The target was a lipoate--protein ligase from an unclassified Treponema, possibly just one domain of it.

Target sequence: MKVSSVTKPPGCKLIRVDAEIVDSVLVSLSVRGDFFAIPEEGFDRMEARFAGTRVEDLARRFDELAAEEGVEPYGITGEGLAFAVGAAIDGTRI

Starting nanobody, numbered sequentially along the chain: EVQLVESGGGLVQAGGSLRLSCVASGIISGLNSAAWYRQPPGNERDWVATIWYDQTFYADSVKGRFTVSRDNAKNTLYLQMNSLEPEDTATYYCWDHLERIWGQGTLVTVSS

This is the structural model for those sequences.
Amino acid sequence: MKVSSVTKPPGCKLIRVDAEIVDSVLVSLSVRGDFFAIPEEGFDRMEARFAGTRVEDLARRFDELAAEEGVEPYGITGEGLAFAVGAAIDGTRI
Amino acid sequence: EVQLVESGGGLVQAGGSLRLSCVASGIISGLNSAAWYRQPPGNERDWVATIWYDQTFYADSVKGRFTVSRDNAKNTLYLQMNSLEPEDTATYYCWDHLERIWGQGTLVTVSS
């Protein structure tokens, strides 16, 4: 299913997510908002690598990928991203 | 749509200075989250400096030599580059995070 949300998770800036989810697994995730990341191209690589991640593991996976890609995020966290995706799922089911 | 155009690049001797400009055009809500990157010949694009609302951030290699600034009335991002070194030779790009767009770049060549 395709889901989206615009939220301001605790400790984060405004985050817009667009995701495709099959059987609680992310097929794709697009993340936008007033946050930034250093380097931005490293964040693009993180974004692509969420594919295959279970929704319940998203916060942990964010932290792993940031470390692996050498990315410093500002105004976004793994928990914040998980919050935004959770909101997207809940909004679509309503 | 929003477009970014960099200018101010050129040939300069080591120890010299340049000021780059990045003019944003189209519908824009300001350059609240904008950055300078550079791509040395044959290399990946490297982060240089970011302005994020009231805060500035710099790569270690340019700290104390480069200053990023913004003039929202002109929708312009600046990079003041002082004490230039040959290793600063690159194409410099501006980036707007909100629109997620790059400029077309301006070449800076620092000769020894």

Every structure and effect described here is a model's prediction, and none has been verified by measurement.

The first mutant was Y53M/F57L, both in the binder's CDR2, where Y53 had rested against the target's K13 and F57 against its F36 and Y74. Compared with the starting design, our reference, it produced roughly equivalent predicted binding, and the reference stayed. L57 kept both aromatic partners, M53 only grazed the target's D34, and the binder's R100 picked up a salt bridge to the target's E40. Leucine apparently supplied enough hydrophobic surface, though gains and losses may have cancelled.

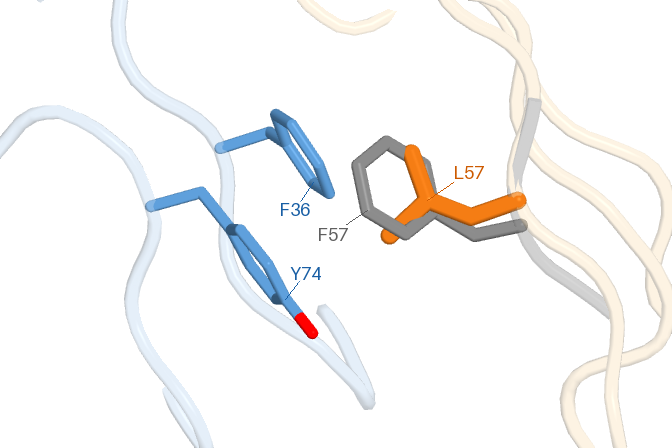
F57L beside the target's F36 and Y74, with the old side chain gray, the new one orange and target residues blue. Dashes in these pictures mark polar contacts in a single prediction; the description keeps to bonds found in a majority of the models.

H97D, in CDR3, replaced a histidine that hydrogen-bonded to the target's E40 and to the backbone of G33 and F35, while lying against F35 and F36. Carrying it, the binder was expected to attach about as firmly as before, and the change was not kept. D97 still touched F36, but lost the hydrogen bonds and put a negative charge near E40. The binder's R100 again paired with E40, which may have offset that unfavorable chemistry.

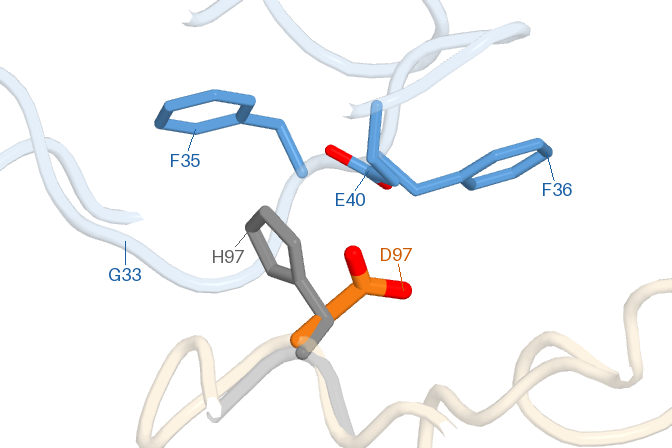
H97D with the target's G33, F35, F36 and E40.

S33R, in CDR1, changed a serine that only brushed the target's F35 and F36. What it did, basically, was reduce predicted binding, so it was dropped. The model found no placement it could trust, leaving no contacts to interpret. Arginine may simply have been too long for the space.

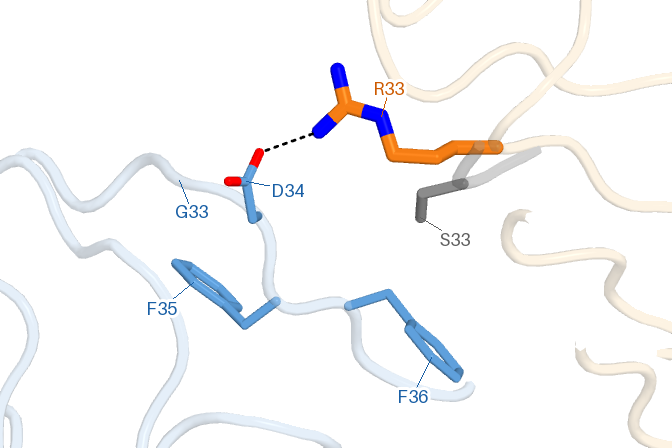
S33R near the target's G33, D34, F35 and F36.

S33N put asparagine in place of the same lightly engaged serine. It strengthened predicted binding and became the reference. N33 made a hydrogen bond to the backbone of the target's F35, while the binder's H97 lost contact with F36. F35 lies in a loop, where backbone groups are often free to take a partner, and a short amide probably had the reach to use one without crowding.

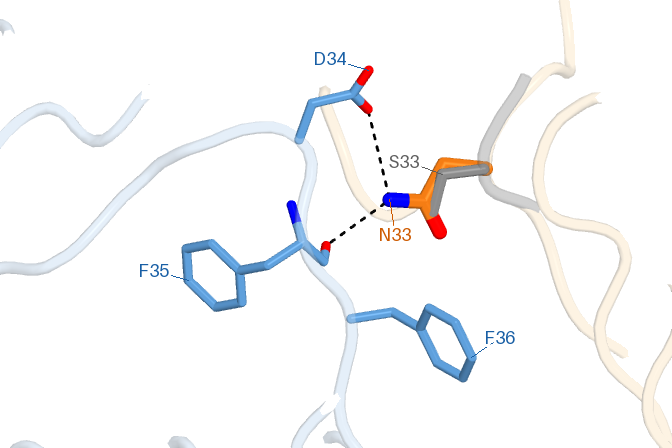
S33N alongside the target's D34, F35 and F36.

Next came T50L, at a CDR2 threonine that sat against the target's F36. In the model, it made the binder bind much worse than the N33 reference, and it was discarded. No reliable complex emerged. Leucine beside phenylalanine sounds reasonable, but the smaller threonine may already have filled the available room.

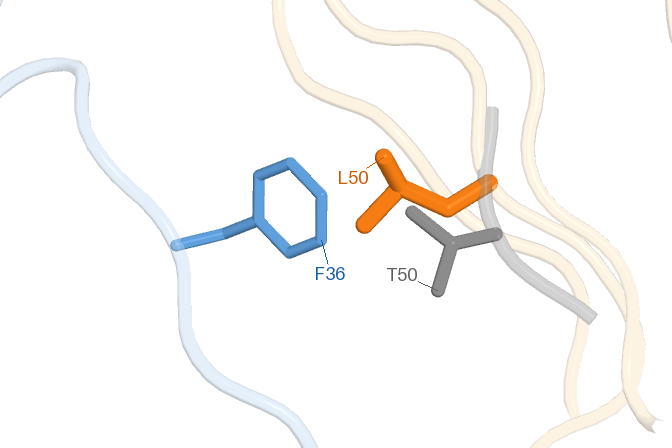
T50L next to the target's F36.

N33F/Y53W placed large aromatics at two binder positions. N33 had been bonding to the target's F35 backbone, and Y53, in this reference, lay against the target's D34 and hydrogen-bonded to it. The pair produced far looser predicted binding and was set aside. The binder could not be positioned with confidence. Phenylalanine cannot make the amide's hydrogen bond, and both changes added bulk, but their effects could not be separated.

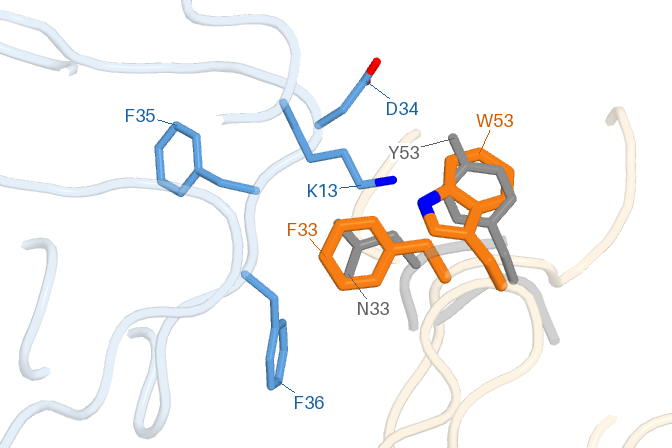
N33F/Y53W with the target's K13, D34, F35 and F36.

F57M/L98D changed the binder's phenylalanine against the target's F36 and Y74, together with a CDR3 leucine that leaned on the target's D34. With these changes the binder was expected to attach far less firmly, and neither was retained. Its placement was again uncertain. An aspartate beside D34 invites repulsion, and leucine had seemed acceptable at 57, so I suspected L98D, although it was never tried alone.

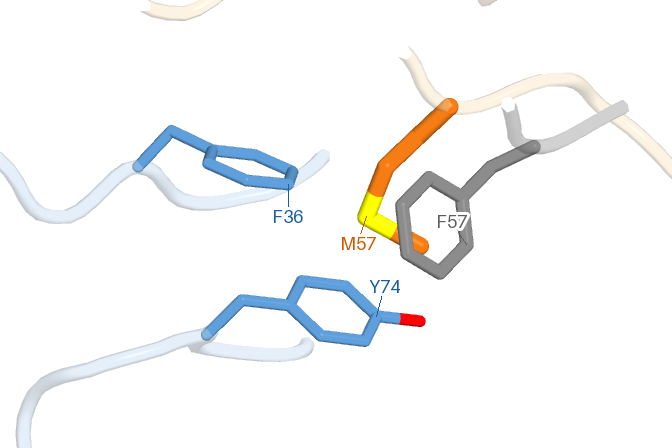
F57M beside the target's F36 and Y74.

R100G removed a CDR3 arginine that formed a salt bridge with the target's D44 and lay against its R32, despite their shared charge. Its effect was to reduce predicted binding sharply, so arginine stayed. G100 scarcely reached R32, and the whole binder shifted. Its framework Y37 lost the target's P39 and E40, while its S29 and N32 found hydrogen bonds to the target's D34. The arginine probably helped hold the binder against the acidic helix carrying E40 and D44, and glycine may also have loosened CDR3.

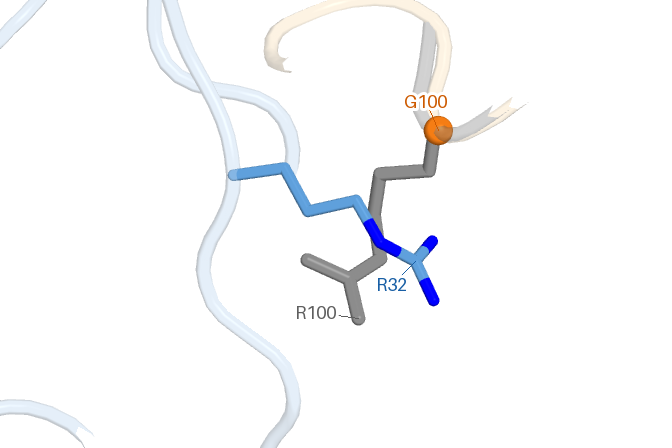
R100G near the target's R32, with the old binder laid onto the new pose.

Y53K substituted lysine for the binder's tyrosine that touched and hydrogen-bonded to the target's D34. It greatly weakened predicted binding and was not carried forward. One might have expected a salt bridge to D34, but K53 ended up near the target's K13, and the binder's W95 lost a hydrogen bond to the target's E40. Trading the D34 contact for a neighbor of like charge was the likely cost.

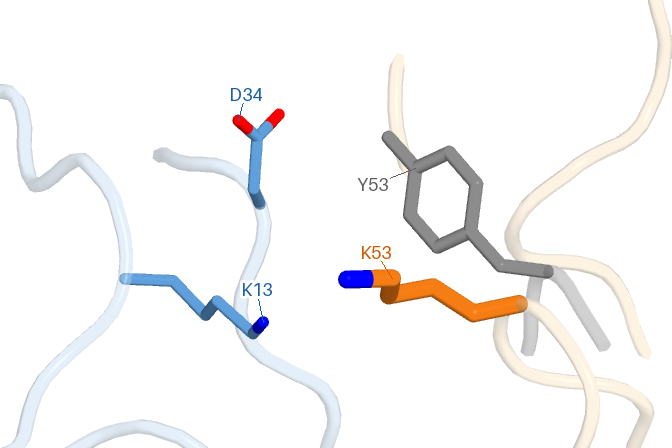
Y53K with the target's K13 and D34.

W52Y altered a CDR2 tryptophan that spread across the target's K13, F36, Y74 and G75 and hydrogen-bonded to the D34 backbone. By prediction, it made the binder bind far worse, and the reference stood. Y52 kept the backbone bond and F36 but gave up K13, Y74 and G75, and the W95 bond from binder to target E40 disappeared again. A single ring evidently could not span what the broader indole had covered.

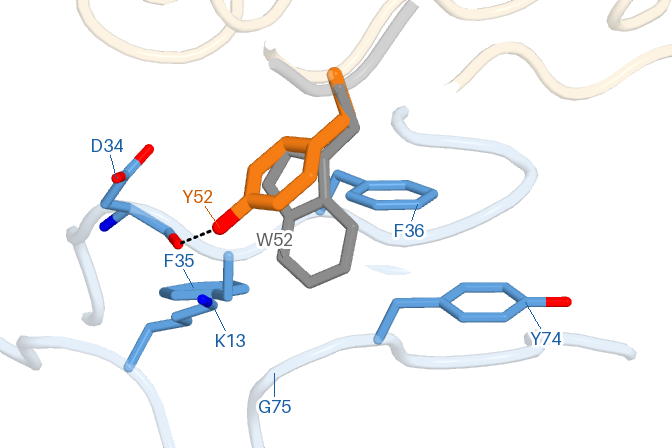
W52Y among the target's K13, D34, F35, F36, Y74 and G75.

H97I returned to the binder's histidine, which in this reference touched the target's F35 and E40 and hydrogen-bonded to E40 and the G33 and F35 backbone. Against the reference, it produced looser predicted binding and was dropped. I97 touched only F36. The binder's R100 gained its bridge to E40, but its N33 lost the bond to F35. Aspartate had shed the histidine's bonds without a net penalty before N33 was present, so disturbing N33 may have been what mattered here.

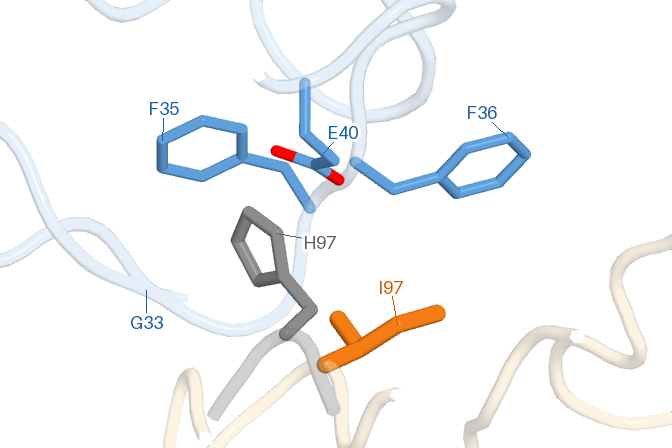
H97I with the target's G33, F35, F36 and E40.

N33D/W52Y combined the tyrosine at binder position 52, replacing the tryptophan's broad contact around the target's F36, with a change to the asparagine bonded to the target's F35 backbone. This binder was expected to attach much less firmly and was discarded. It had no dependable binding geometry. Aspartate lacks the amide's hydrogen-bond donor and would sit near the target's D34, but W52Y alone had been costly enough that N33D could not be judged.

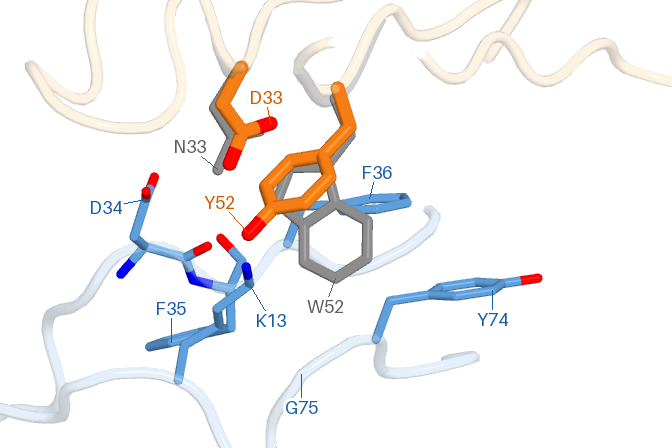
N33D/W52Y laid onto the earlier design's pose, with the target's K13, D34, F35, F36, Y74 and G75.

T50R/Y53N changed two CDR2 residues, the threonine against the target's F36 and the tyrosine bonded to its D34. What the pair did was cut predicted binding severely, leaving the reference in place. The model could not settle on a complex. Crowding by arginine would fit the earlier result with leucine at 50, although losing the ring at 53 may also have contributed.

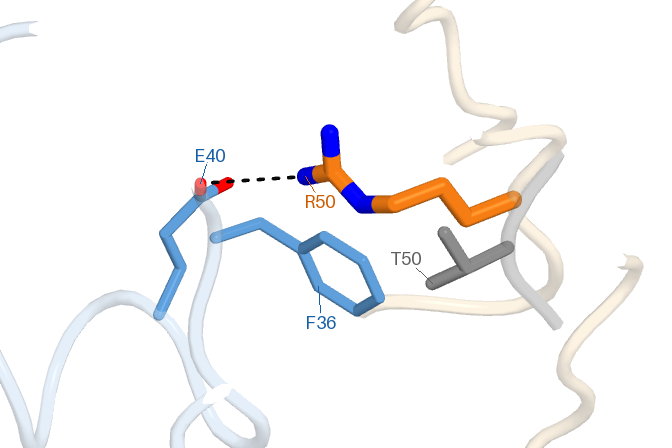
T50R near the target's F36 and E40.

F57Y/H97R added a hydroxyl to the binder's ring against the target's F36 and Y74, and replaced the histidine that bonded to the target's E40 and G33 and F35 backbone. It strengthened predicted binding, and both changes entered the reference. Y57 kept the same aromatic partners. R97 gave up the backbone bonds, but lay against F35 and formed a salt bridge with E40. A long cationic side chain suits a hydrophobic surface with an acid beside it, so the new bridge was a plausible explanation, but neither change was isolated.

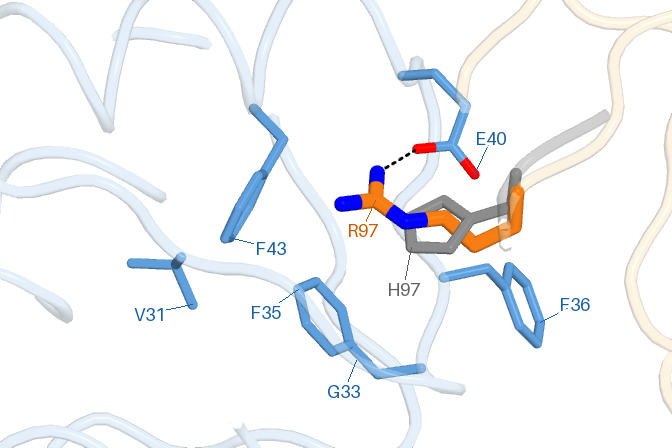
H97R with the target's V31, G33, F35, F36, E40 and F43.

Y53H exchanged the binder's tyrosine on the target's D34 for a smaller ring. In the model, it made the binder bind better, and this mutant became the reference, now also carrying N33, Y57 and R97. H53 preserved both the close contact and the hydrogen bond with D34, and the binder's neighboring W52 gained a further hydrogen bond to that residue. The compact imidazole may have let CDR2 settle more closely around the aspartate.

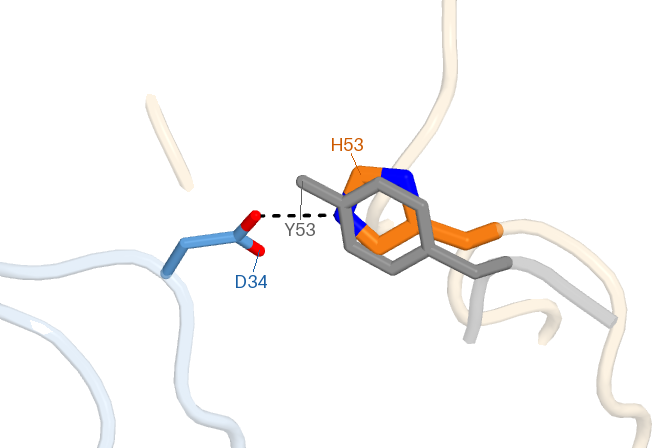
Y53H beside the target's D34.

L98V shortened the CDR3 leucine that rested on the target's D34. Compared with the H53 reference, it produced looser predicted binding, so leucine was retained. V98 made no lasting contact with the target. Valine, one carbon smaller and branched nearer the backbone, probably could not reach.

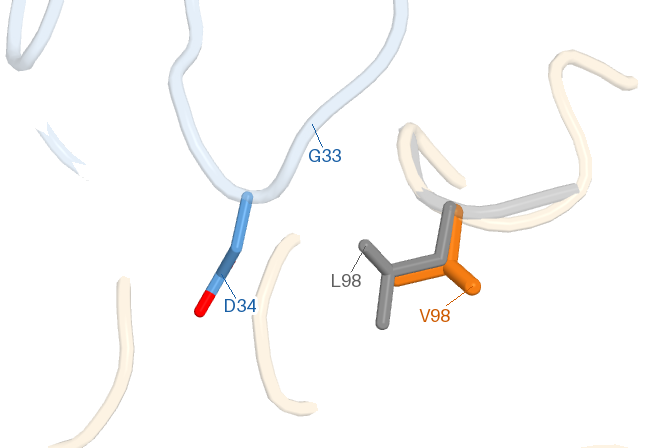
L98V near the target's G33 and D34.

N33G/R97K removed the binder's asparagine, by now hydrogen-bonded to the target's D34 as well as the F35 backbone, and put lysine in place of the arginine that touched F35 and paired with E40. Carrying both, the binder was expected to attach far less firmly, and they were not kept. K97 preserved the salt bridge, bonded to the F35 backbone and touched F36, but G33 of the binder made no stable contact. The binder's W52 gained contact with F35 while losing both bonds to D34, and its Y37 no longer lay against E40. This pointed toward loss of the asparagine unsettling the network around D34, without clearing the lysine.

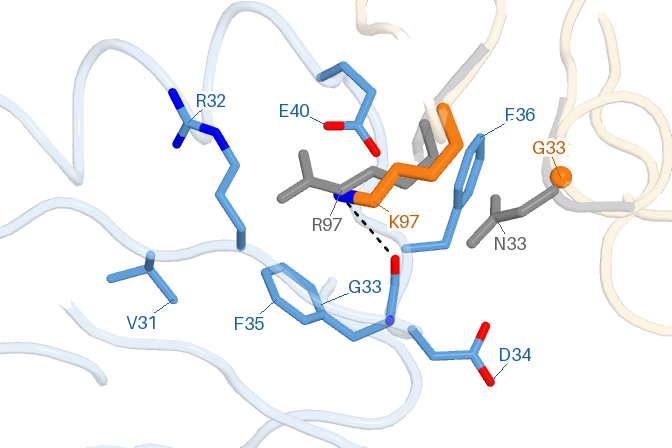
N33G/R97K with the target's V31, R32, G33, D34, F35, F36 and E40.

The best design was therefore S33N/Y53H/F57Y/H97R, which had a confidently modelled interface and was predicted to bind far better than the starting nanobody.

Final sequence: EVQLVESGGGLVQAGGSLRLSCVASGIISGLNNAAWYRQPPGNERDWVATIWHDQTYYADSVKGRFTVSRDNAKNTLYLQMNSLEPEDTATYYCWDRLERIWGQGTLVTVSS

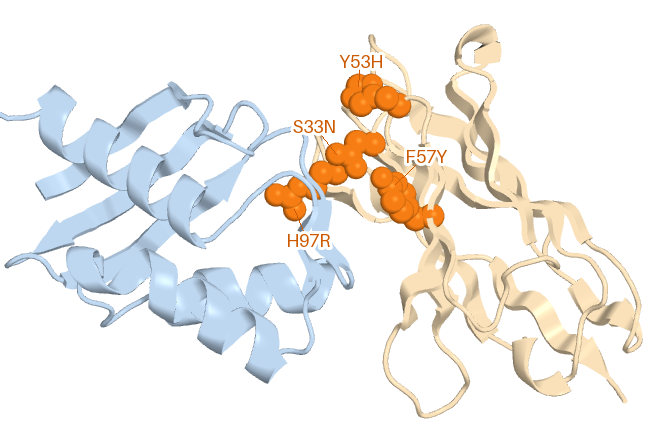
The whole final complex, with the target pale blue, the binder pale orange and the side chains that differ from the start as orange spheres.

Taken together, the predictions favored a binder that covered the target's F36 and Y74 with fitted hydrophobic side chains. That meant tryptophan at binder position 52, also reaching the target's K13 and G75, and a small threonine at 50. Position 57 ended as tyrosine, though phenylalanine and leucine reached the same partners. At the target's loop around D34 and F35, they favored compact hydrogen-bonding residues, asparagine at binder position 33 and histidine at 53, with leucine at 98 long enough to touch D34.

Along the target's acidic helix, the preferred design offered positive charge, with R100 pairing with the target's D44 and E47 and R97 with its E40. The evidence was firmer for R100, since 97 had tolerated even aspartate in the starting background. The binder's W95 and framework Y37 also met E40, its R45 and W102 met E41, and its W47 met the target's I38, though none of these was varied.

The predictions argued against bulky residues at binder positions 33 and 50, lysine at 53 near the target's K13, and trimming the side chains at 52, 98 or 100. Removing the asparagine at 33 or placing acids near the target's D34 also looked unfavorable, but those changes were seen only in combination with others.